The surface this minibinder covered on its target, a bacterial STAS domain-containing protein, was a patchwork of helices and loops. A pair of serines lay near a hydrophobic stretch of leucine and valine, with glutamates and lysines around the margins. The 94-residue binder met this surface mainly through its first and second helices.

Target sequence: MWESAMIEVHDKGDGVYIIKIVMKEVHTLDVPELKEKLQETIIDKGIKKMVVDLTDVKMITSSGIGIFLNINQSLKSQLRLAAANEEVKKVLDLTKVTSVIKLFKSVDEALTSF

Starting binder sequence: QTYYIEVPIKHDDILLALIEVDNKAEDFLKSRGLYKKLGKSSKKKFNDLVEKNGEKLDEKIDKGEDVSNYKFKIKLDVKDGKIDVDVELVKKSN

Predicted structure:
């Protein structure tokens, strides 16, 4: 179904975007397509600062998390993660991604961190 | 049919080590035409086991152990068109 898109894009002005990942689970299978979609969106929208909203994400693999490091580098460290559940936060902490990319409890907190 | 995939640990970077586990499993399943047969519950089990054993690897790194003494072992049990998975961090026996 067309509505099963991988992301929702929300323009906050001044090159700041919220990208909500609407997939409930991000498996290794999904990684190439999700990465391509995020990269295309960043270019198409001219994204300068990005908050990834993880509210709907129940599970994400290490390969999926690897996408965020690549994008953070391309955005010159202007990527924030928000609203991860306990399982997702555990993997982010285990893989040390949270030492490089800030994780916030809410999208609003992430937005104010810029 | 039971398959074993061994993934040596080349770096003390947890993320890179776990990505390699994911990639080796994916490549193997694709090479055998089994990739699309991996059910949702087995995918979740695989991810949970990777995380659990990644925690064990992190403990060894924190203790200053040489991670090259370890490997991940992936077990794939294929029976009646269903795939069961296991992942374990094991010490290399030379």
């Amino acid at each position: 179904m067309w509505e099963s898109a991988m992301i929702e894009v929300h323009d906050k002005g001044d090159g700041v975007y919220i990208i909500k990942i609407v997939m409930k689970e991000v498996h290794t299978l999904d990684v190439p397509e999700l990465k391509e979609k995020l990269q295309e969106t960043i270019i198409d929208k001219g994204i300068k600062k990005m908050v990834v909203d993880l509210t709907d994400v129940k599970m994400i693999t290490s390969s999926g998390i690897g996408i965020f490091l690549n994008i953070n580098q391309s955005l010159k460290s202007q990527l924030r993660l928000a609203a991860a559940n306990e399982e997702v936060k555990k993997v982010l902490d285990l893989t040390k991604v949270t030492s490089v990319i800030k994780l916030f409890k809410s999208v609003d907190e992430a937005l104010t961190s810029f | 049919q039971t398959y074993y995939i061994e993934v040596p640990i080349k770096h003390d970077d947890i993320l890179l080590a776990l990505i390699e586990v994911d990639n080796k499993a994916e490549d193997f399943l694709k090479s055998r035409g089994l990739y699309k047969k991996l059910g949702k519950s087995s995918k979740k089990k695989f991810n949970d086991l990777v995380e659990k054993n990644g925690e064990k690897l992190d403990e060894k790194i924190d203790k200053g152990e040489d991670v090259s003494n370890y490997k991940f072992k992936i077990k794939l049990d294929v029976k009646d068109g269903k795939i069961d998975v296991d992942v374990e961090l094991v010490k290399k026996s030379n």

All structures and outcomes here were predicted by computation, and none was measured in a laboratory. Each variant was compared with the parent sequence, meaning the best design up to that point, and all mutations were in the binder.

When the binder took on Asn47→Ser, Asp48→Leu and Glu51→Asp in its second helix, its predicted engagement with the target was impaired. Asn47 had rested against the target's Met59 and Thr61, Glu51 against its Val91, and Asp48 near the like charge of its Glu87. The variant could not be placed reliably on the target, and no single mutation could be blamed.

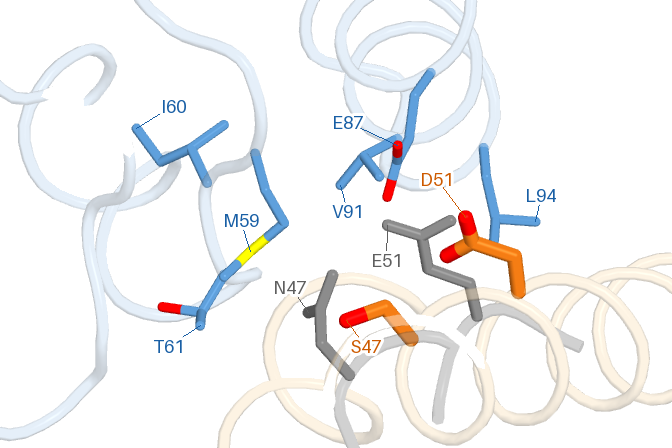
Glu51→Asp and Asn47→Ser, with old side chains in gray, new ones in orange, and target residues including Met59, Thr61 and Val91 in blue. The close-ups each come from a single predicted structure, whose polar contacts are dashed; the discussion ignores those that don't recur across predictions.

Once Glu51→Ile was made, the binder was predicted to grip the target far more tightly than the parent sequence did. Both side chains touched the target's Val91, but isoleucine probably suited that nonpolar neighbor better than a carboxylate, which is costly to pull out of water. The gain came even though the binder's Tyr35 lost a hydrogen bond to the backbone of target Leu29. This variant became the parent sequence.

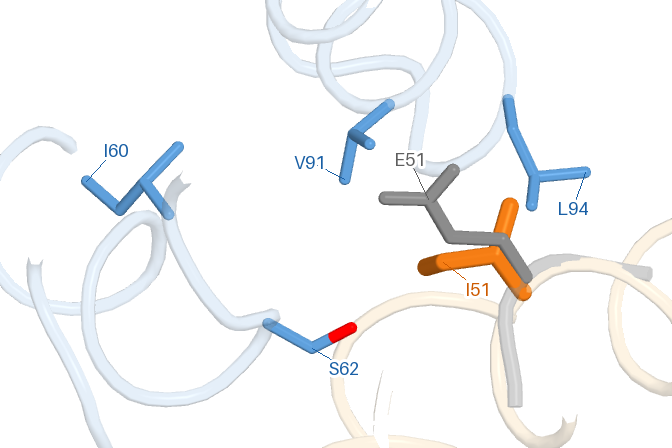
Glu51→Ile beside the target's Ile60, Ser62, Val91 and Leu94.

Lys43→Glu, also in the second helix, made the binder engage the target about as well as before, according to the prediction. Glutamate kept the lysine's contact with target His27 and added a hydrogen bond to it. The new bond may simply have replaced similar bonds to water. Lys43 was retained.

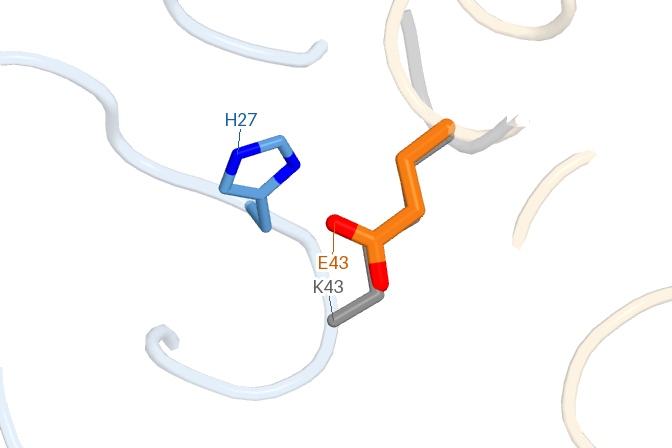
Lys43→Glu next to the target's His27.

With Ile19→Leu in the first helix, predicted binding was severely compromised. Isoleucine had touched both Ser62 and Ser63 of the target, whereas leucine reached only Ser63. The binder's Leu18 and Asp22 picked up contacts with Ser62, and its Lys43 with target Leu29, but its Lys44 lost a salt bridge to target Glu87. Leucine and isoleucine differ only in where they branch, so shape seemed to matter here.

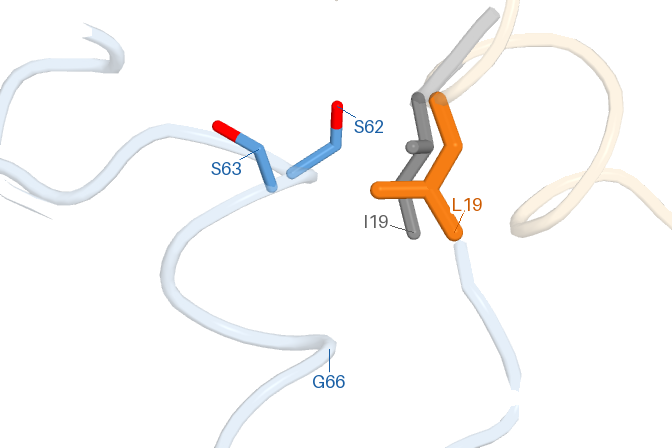
Ile19→Leu with the target's Ser62, Ser63 and Gly66.

After Leu15→Ser, Tyr35→His and Glu55→Gln, the binder showed a large loss in computed affinity. In the parent sequence, Leu15 on the first helix nestled among the target's Ser62, Leu69 and Thr95, while Tyr35 reached from a loop to target Leu29. Glu55, on the second helix, paired with target Lys90 and leaned on Leu94. No dependable bound structure emerged, so lost hydrophobic surface and a lost charge pair were only plausible explanations.

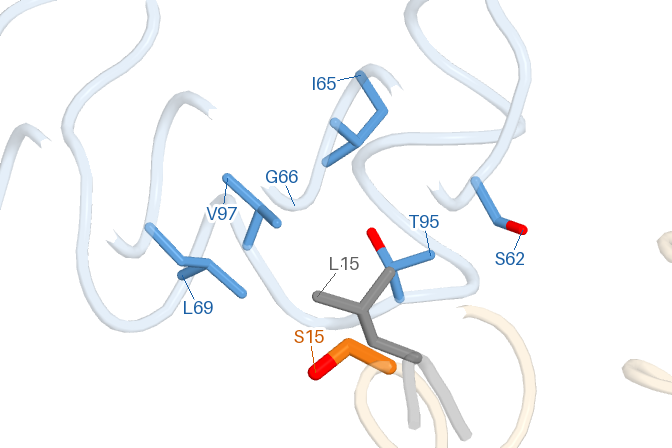
Leu15→Ser among target residues including Ser62, Ile65, Leu69 and Thr95.

When the first helix took on Glu26→Lys, modelled engagement was enhanced. Either side chain lay against the target's Thr28, so the contacts did not explain the gain. Removing a negative charge one helical turn from the binder's own Asp22 might have helped. Lys26 joined Ile51 in the parent sequence.

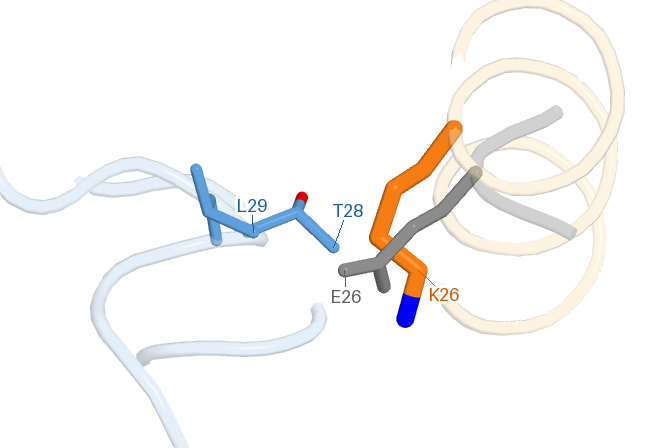
Glu26→Lys near the target's Thr28 and Leu29.

Once Asp58→Gln was made in the second helix, the binder was expected to hold the target more loosely than the parent sequence did. Aspartate had touched the target's Leu94 and formed a salt bridge with its Lys96. Neutral glutamine kept the Leu94 contact but gave up the bridge, suggesting that the charge was what made aspartate useful.

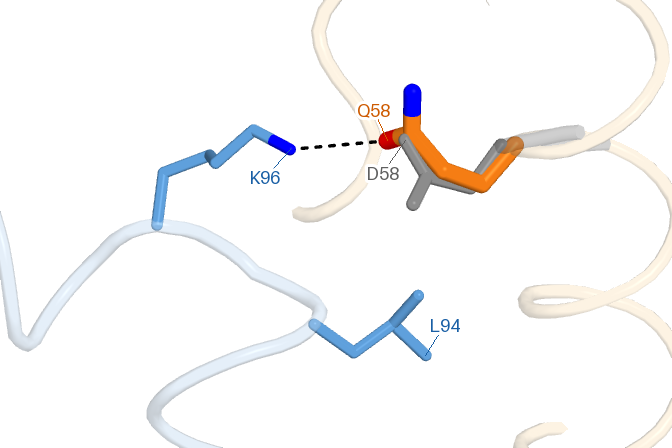
Asp58→Gln alongside the target's Leu94 and Lys96.

Ile19→Leu, now in a binder carrying Lys26, made predicted binding far worse again. Leucine once more kept target Ser63 and let go of Ser62. The binder's Leu15 also lost a contact that this parent sequence made with target Ile65, and its Asp22 lost a hydrogen bond to the Ser62 backbone. A small change of shape apparently unsettled the neighboring turns of the helix.

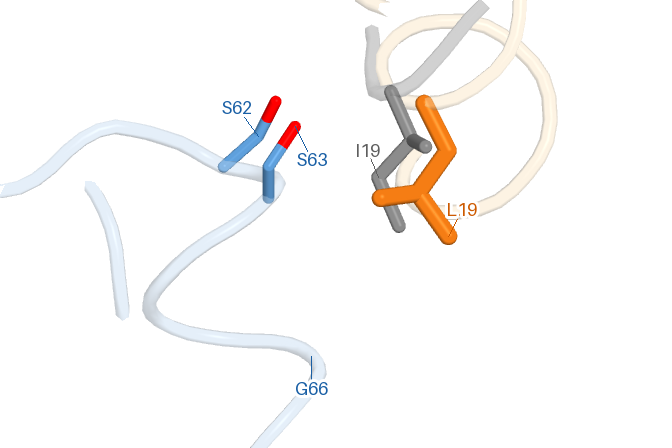
Ile19→Leu facing Ser62, Ser63 and Gly66 of the target.

With Asp22→Tyr in the first helix, modelled binding was badly compromised. Aspartate had sat against the target's Thr28 while hydrogen bonding to the backbone of Ser62 and Ser63 and to the Ser63 side chain. A short carboxylate is well suited to accepting such bonds, and a bulky ring probably could not stand in for it. How this variant would sit on the target remained uncertain.

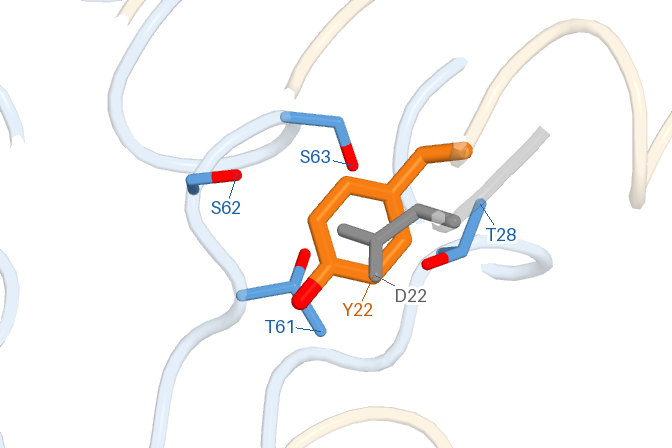
Asp22→Tyr with the target's Thr28, Thr61, Ser62 and Ser63.

After Ile19→Trp, the binder showed a steep drop in predicted affinity relative to the parent sequence. Despite its size, tryptophan touched target Ser63 and lost Ser62. The binder's Leu18 now met Ser62 and made a backbone hydrogen bond to it, without rescuing the design. Extra bulk seemed a poor substitute for the fit of isoleucine.

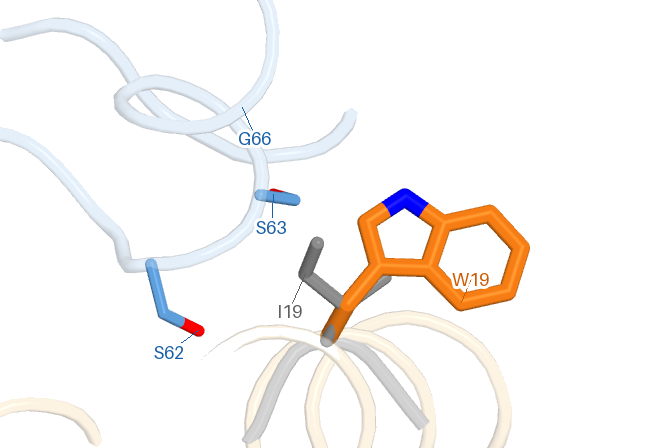
Ile19→Trp beside the target's Ser62, Ser63 and Gly66.

When the binder took on Leu15→Phe, Asn47→Phe and Glu55→Asp, its predicted engagement was greatly impaired. Rings replaced the leucine that fitted among target Ser62, Ile65, Leu69 and Thr95 and the asparagine beside target Met59 and Thr61, while the acid paired with target Lys90 was shortened. Crowding was a possible cause, but the binding arrangement was unresolved and the effects could not be separated.

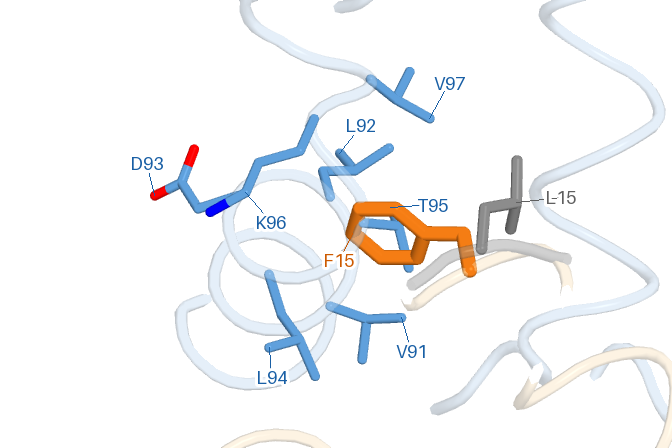
Leu15→Phe, with the variant laid onto the earlier design's pose, near target residues Val91 through Val97.

Once Leu18→Phe was made in the first helix, the computed grip was far looser than that of the parent sequence. Leucine had only grazed the target's Ser62, Leu94 and Thr95, and phenylalanine pressed against them. Meanwhile, the binder's Asn47 lost touch with target Thr61. The ring may have acted as a wedge, making closer local contact at the expense of the overall fit.

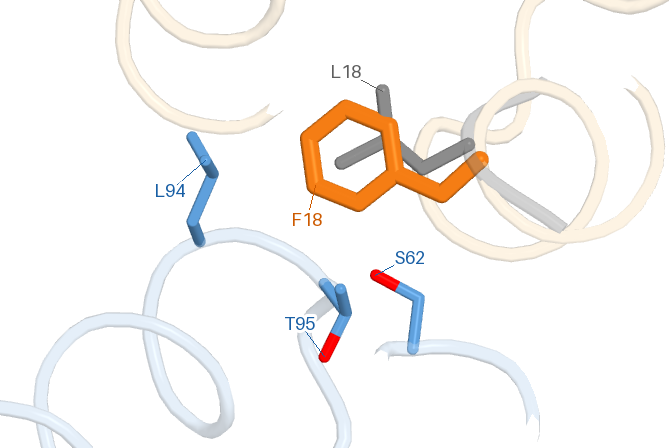
Leu18→Phe among the target's Ser62, Leu94 and Thr95.

Leu15→Phe on its own made the design bind far worse in the prediction. The ring kept the target's Ile65, Leu69 and Thr95 but traded Ser62 for Gly66. Farther along the binder's helix, Ile19 came away from target Ser63 and Asp22 from target Thr28. Phenylalanine was suitably hydrophobic, but it was probably too large to let the helix settle.

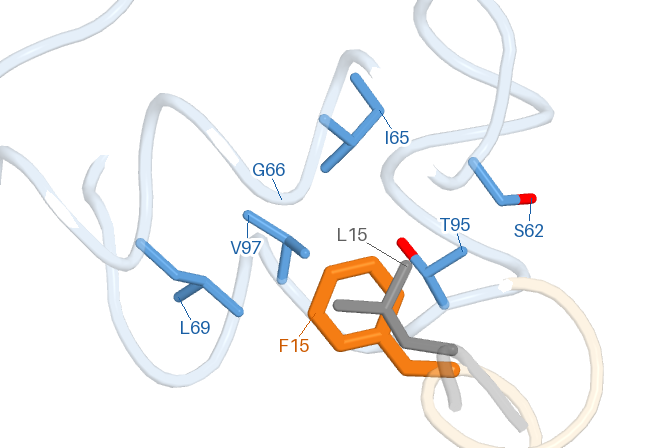
Leu15→Phe with target residues including Ser62, Ile65, Gly66, Leu69 and Thr95.

With Leu18→Tyr, expected binding was heavily compromised. No trustworthy placement showed what became of leucine's light contact with target Ser62, Leu94 and Thr95. Taken with the phenylalanine result, this suggested that there was too little room for an aromatic ring.

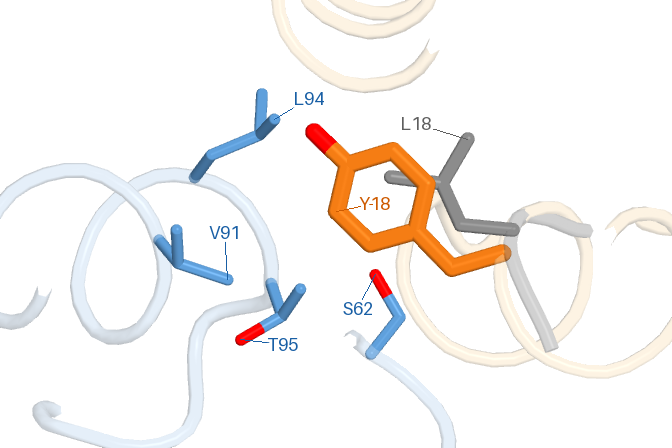
Leu18→Tyr, overlaid on the earlier design's pose, beside the target's Ser62, Val91, Leu94 and Thr95.

After Leu15→Thr, the binder showed a large loss in modelled affinity, and its position on the target was unclear. Shorter and more polar than leucine, threonine probably could not fill the space by target Ile65, Leu69 and Thr95. Position 15 had now fared poorly with both smaller and larger side chains.

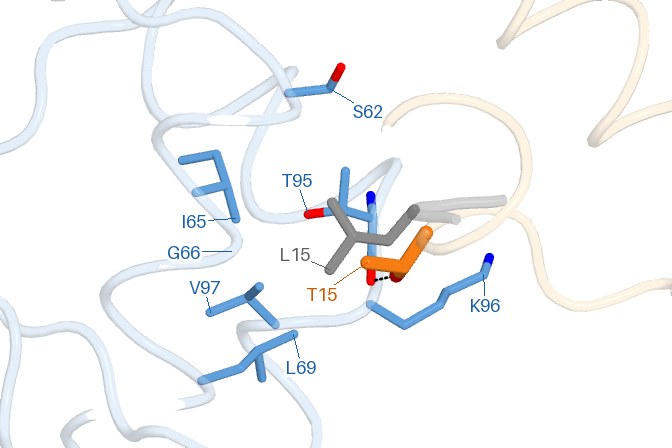
Leu15→Thr amid target residues including Ser62, Ile65, Leu69 and Thr95.

When the binder took on Asp22→His, its computed engagement was sharply impaired. The complex could not be modelled with confidence. Histidine can form hydrogen bonds, but like tyrosine it lacks the compact shape and negative charge that seemed to suit aspartate to the target's Ser62 and Ser63.

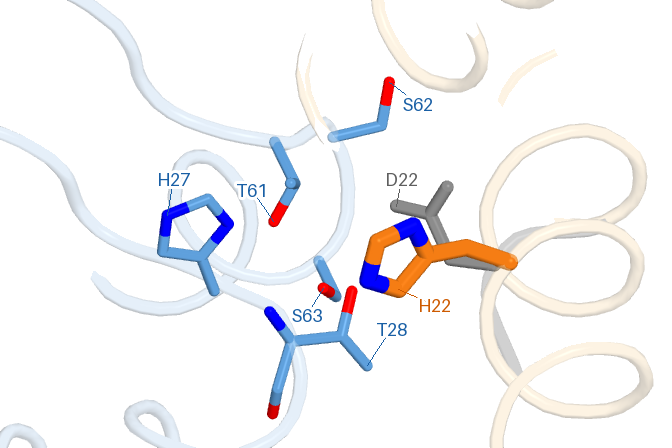
Asp22→His, superimposed on the earlier design's pose, near the target's His27, Thr28, Thr61, Ser62 and Ser63.

Once Lys26→Ile, Tyr35→Ile and Lys44→Arg were made, the binder was predicted to grip the target more tightly than the parent sequence did. Ile26 kept target Thr28 and added a hydrophobic contact with Leu29, which Ile35 touched as tyrosine had. On the second helix, Arg44 preserved the salt bridge to target Glu87, formed another to Glu25 and lay against Met59, plausibly helped by arginine's broad charged tip.

Nearby, the binder's Asp22 exchanged its hydrogen bond to the target's Ser62 backbone for one to Thr28. None of the mutations was tested alone, so the credit belonged to the set, and all were carried forward.

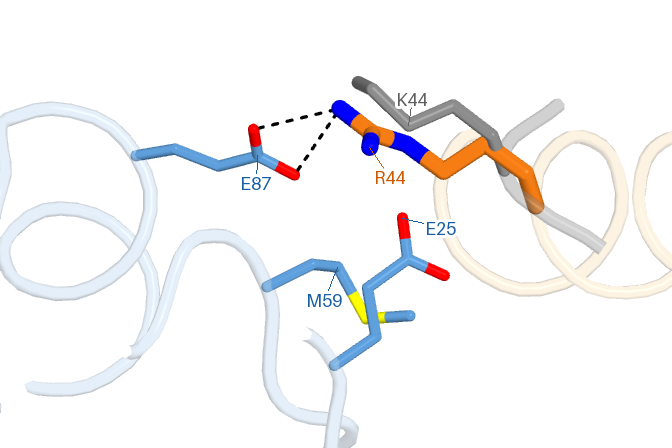
Lys44→Arg with the target's Glu25, Met59 and Glu87.

His11→Glu, Ile19→Leu and Asp58→Gln together made predicted binding worse. Position 11, in a binder loop, had no lasting target contact in either form. Gln58 replaced the salt bridge to target Lys96 with a hydrogen bond and left Leu94. The binder's Leu15 slipped off target Leu69, and its Asp22 no longer packed against target Thr28. Leu19 touched both target serines this time, so losing Ser62 was not an inevitable result of that mutation. The parent sequence stayed unchanged.

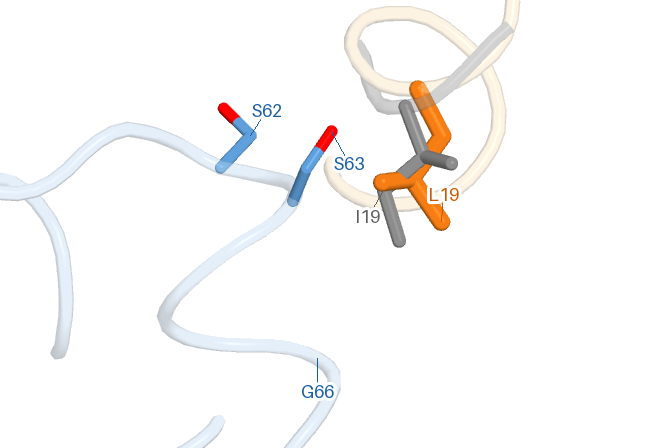
Ile19→Leu opposite the target's Ser62, Ser63 and Gly66.

The best design overall carried Glu26→Ile (by way of lysine), Tyr35→Ile, Lys44→Arg and Glu51→Ile. It was predicted to bind far better than the starting design, and its interface was modelled with confidence.

Final binder sequence: QTYYIEVPIKHDDILLALIEVDNKAIDFLKSRGLIKKLGKSSKRKFNDLVIKNGEKLDEKIDKGEDVSNYKFKIKLDVKDGKIDVDVELVKKSN

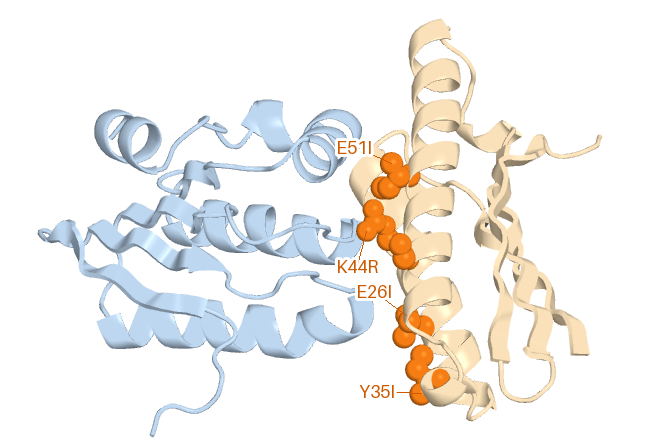
The whole final complex, with the target in pale blue, the binder in pale orange, and side chains that differ from the start as orange spheres.

On the binder's first helix, the predictions favored a close match of shape: leucine at 15 against target Ile65, Leu69 and Thr95, isoleucine at 19 over target Ser62 and Ser63, and aspartate at 22 to hydrogen bond with those serines. On the second helix, they favored a hydrophobic isoleucine at 51 against target Val91, the largest gain seen, and a negative charge at 58 facing target Lys96. Isoleucines at 26 and 35 by target Leu29, with arginine at 44 between target Glu25 and Glu87, were favored as a group. The binder's Ile14, Asn47 and Glu55 also lined the interface but were never varied alone, while position 43 accepted either charge.

The predictions argued against aromatic rings at binder positions 15, 18, 19 and 22, small polar residues at 15, leucine at 19, glutamate at 26 or 51, and neutral glutamine at 58. Added contact was not enough in these models: the target favored side chains whose size, branching and charge suited the patch they faced.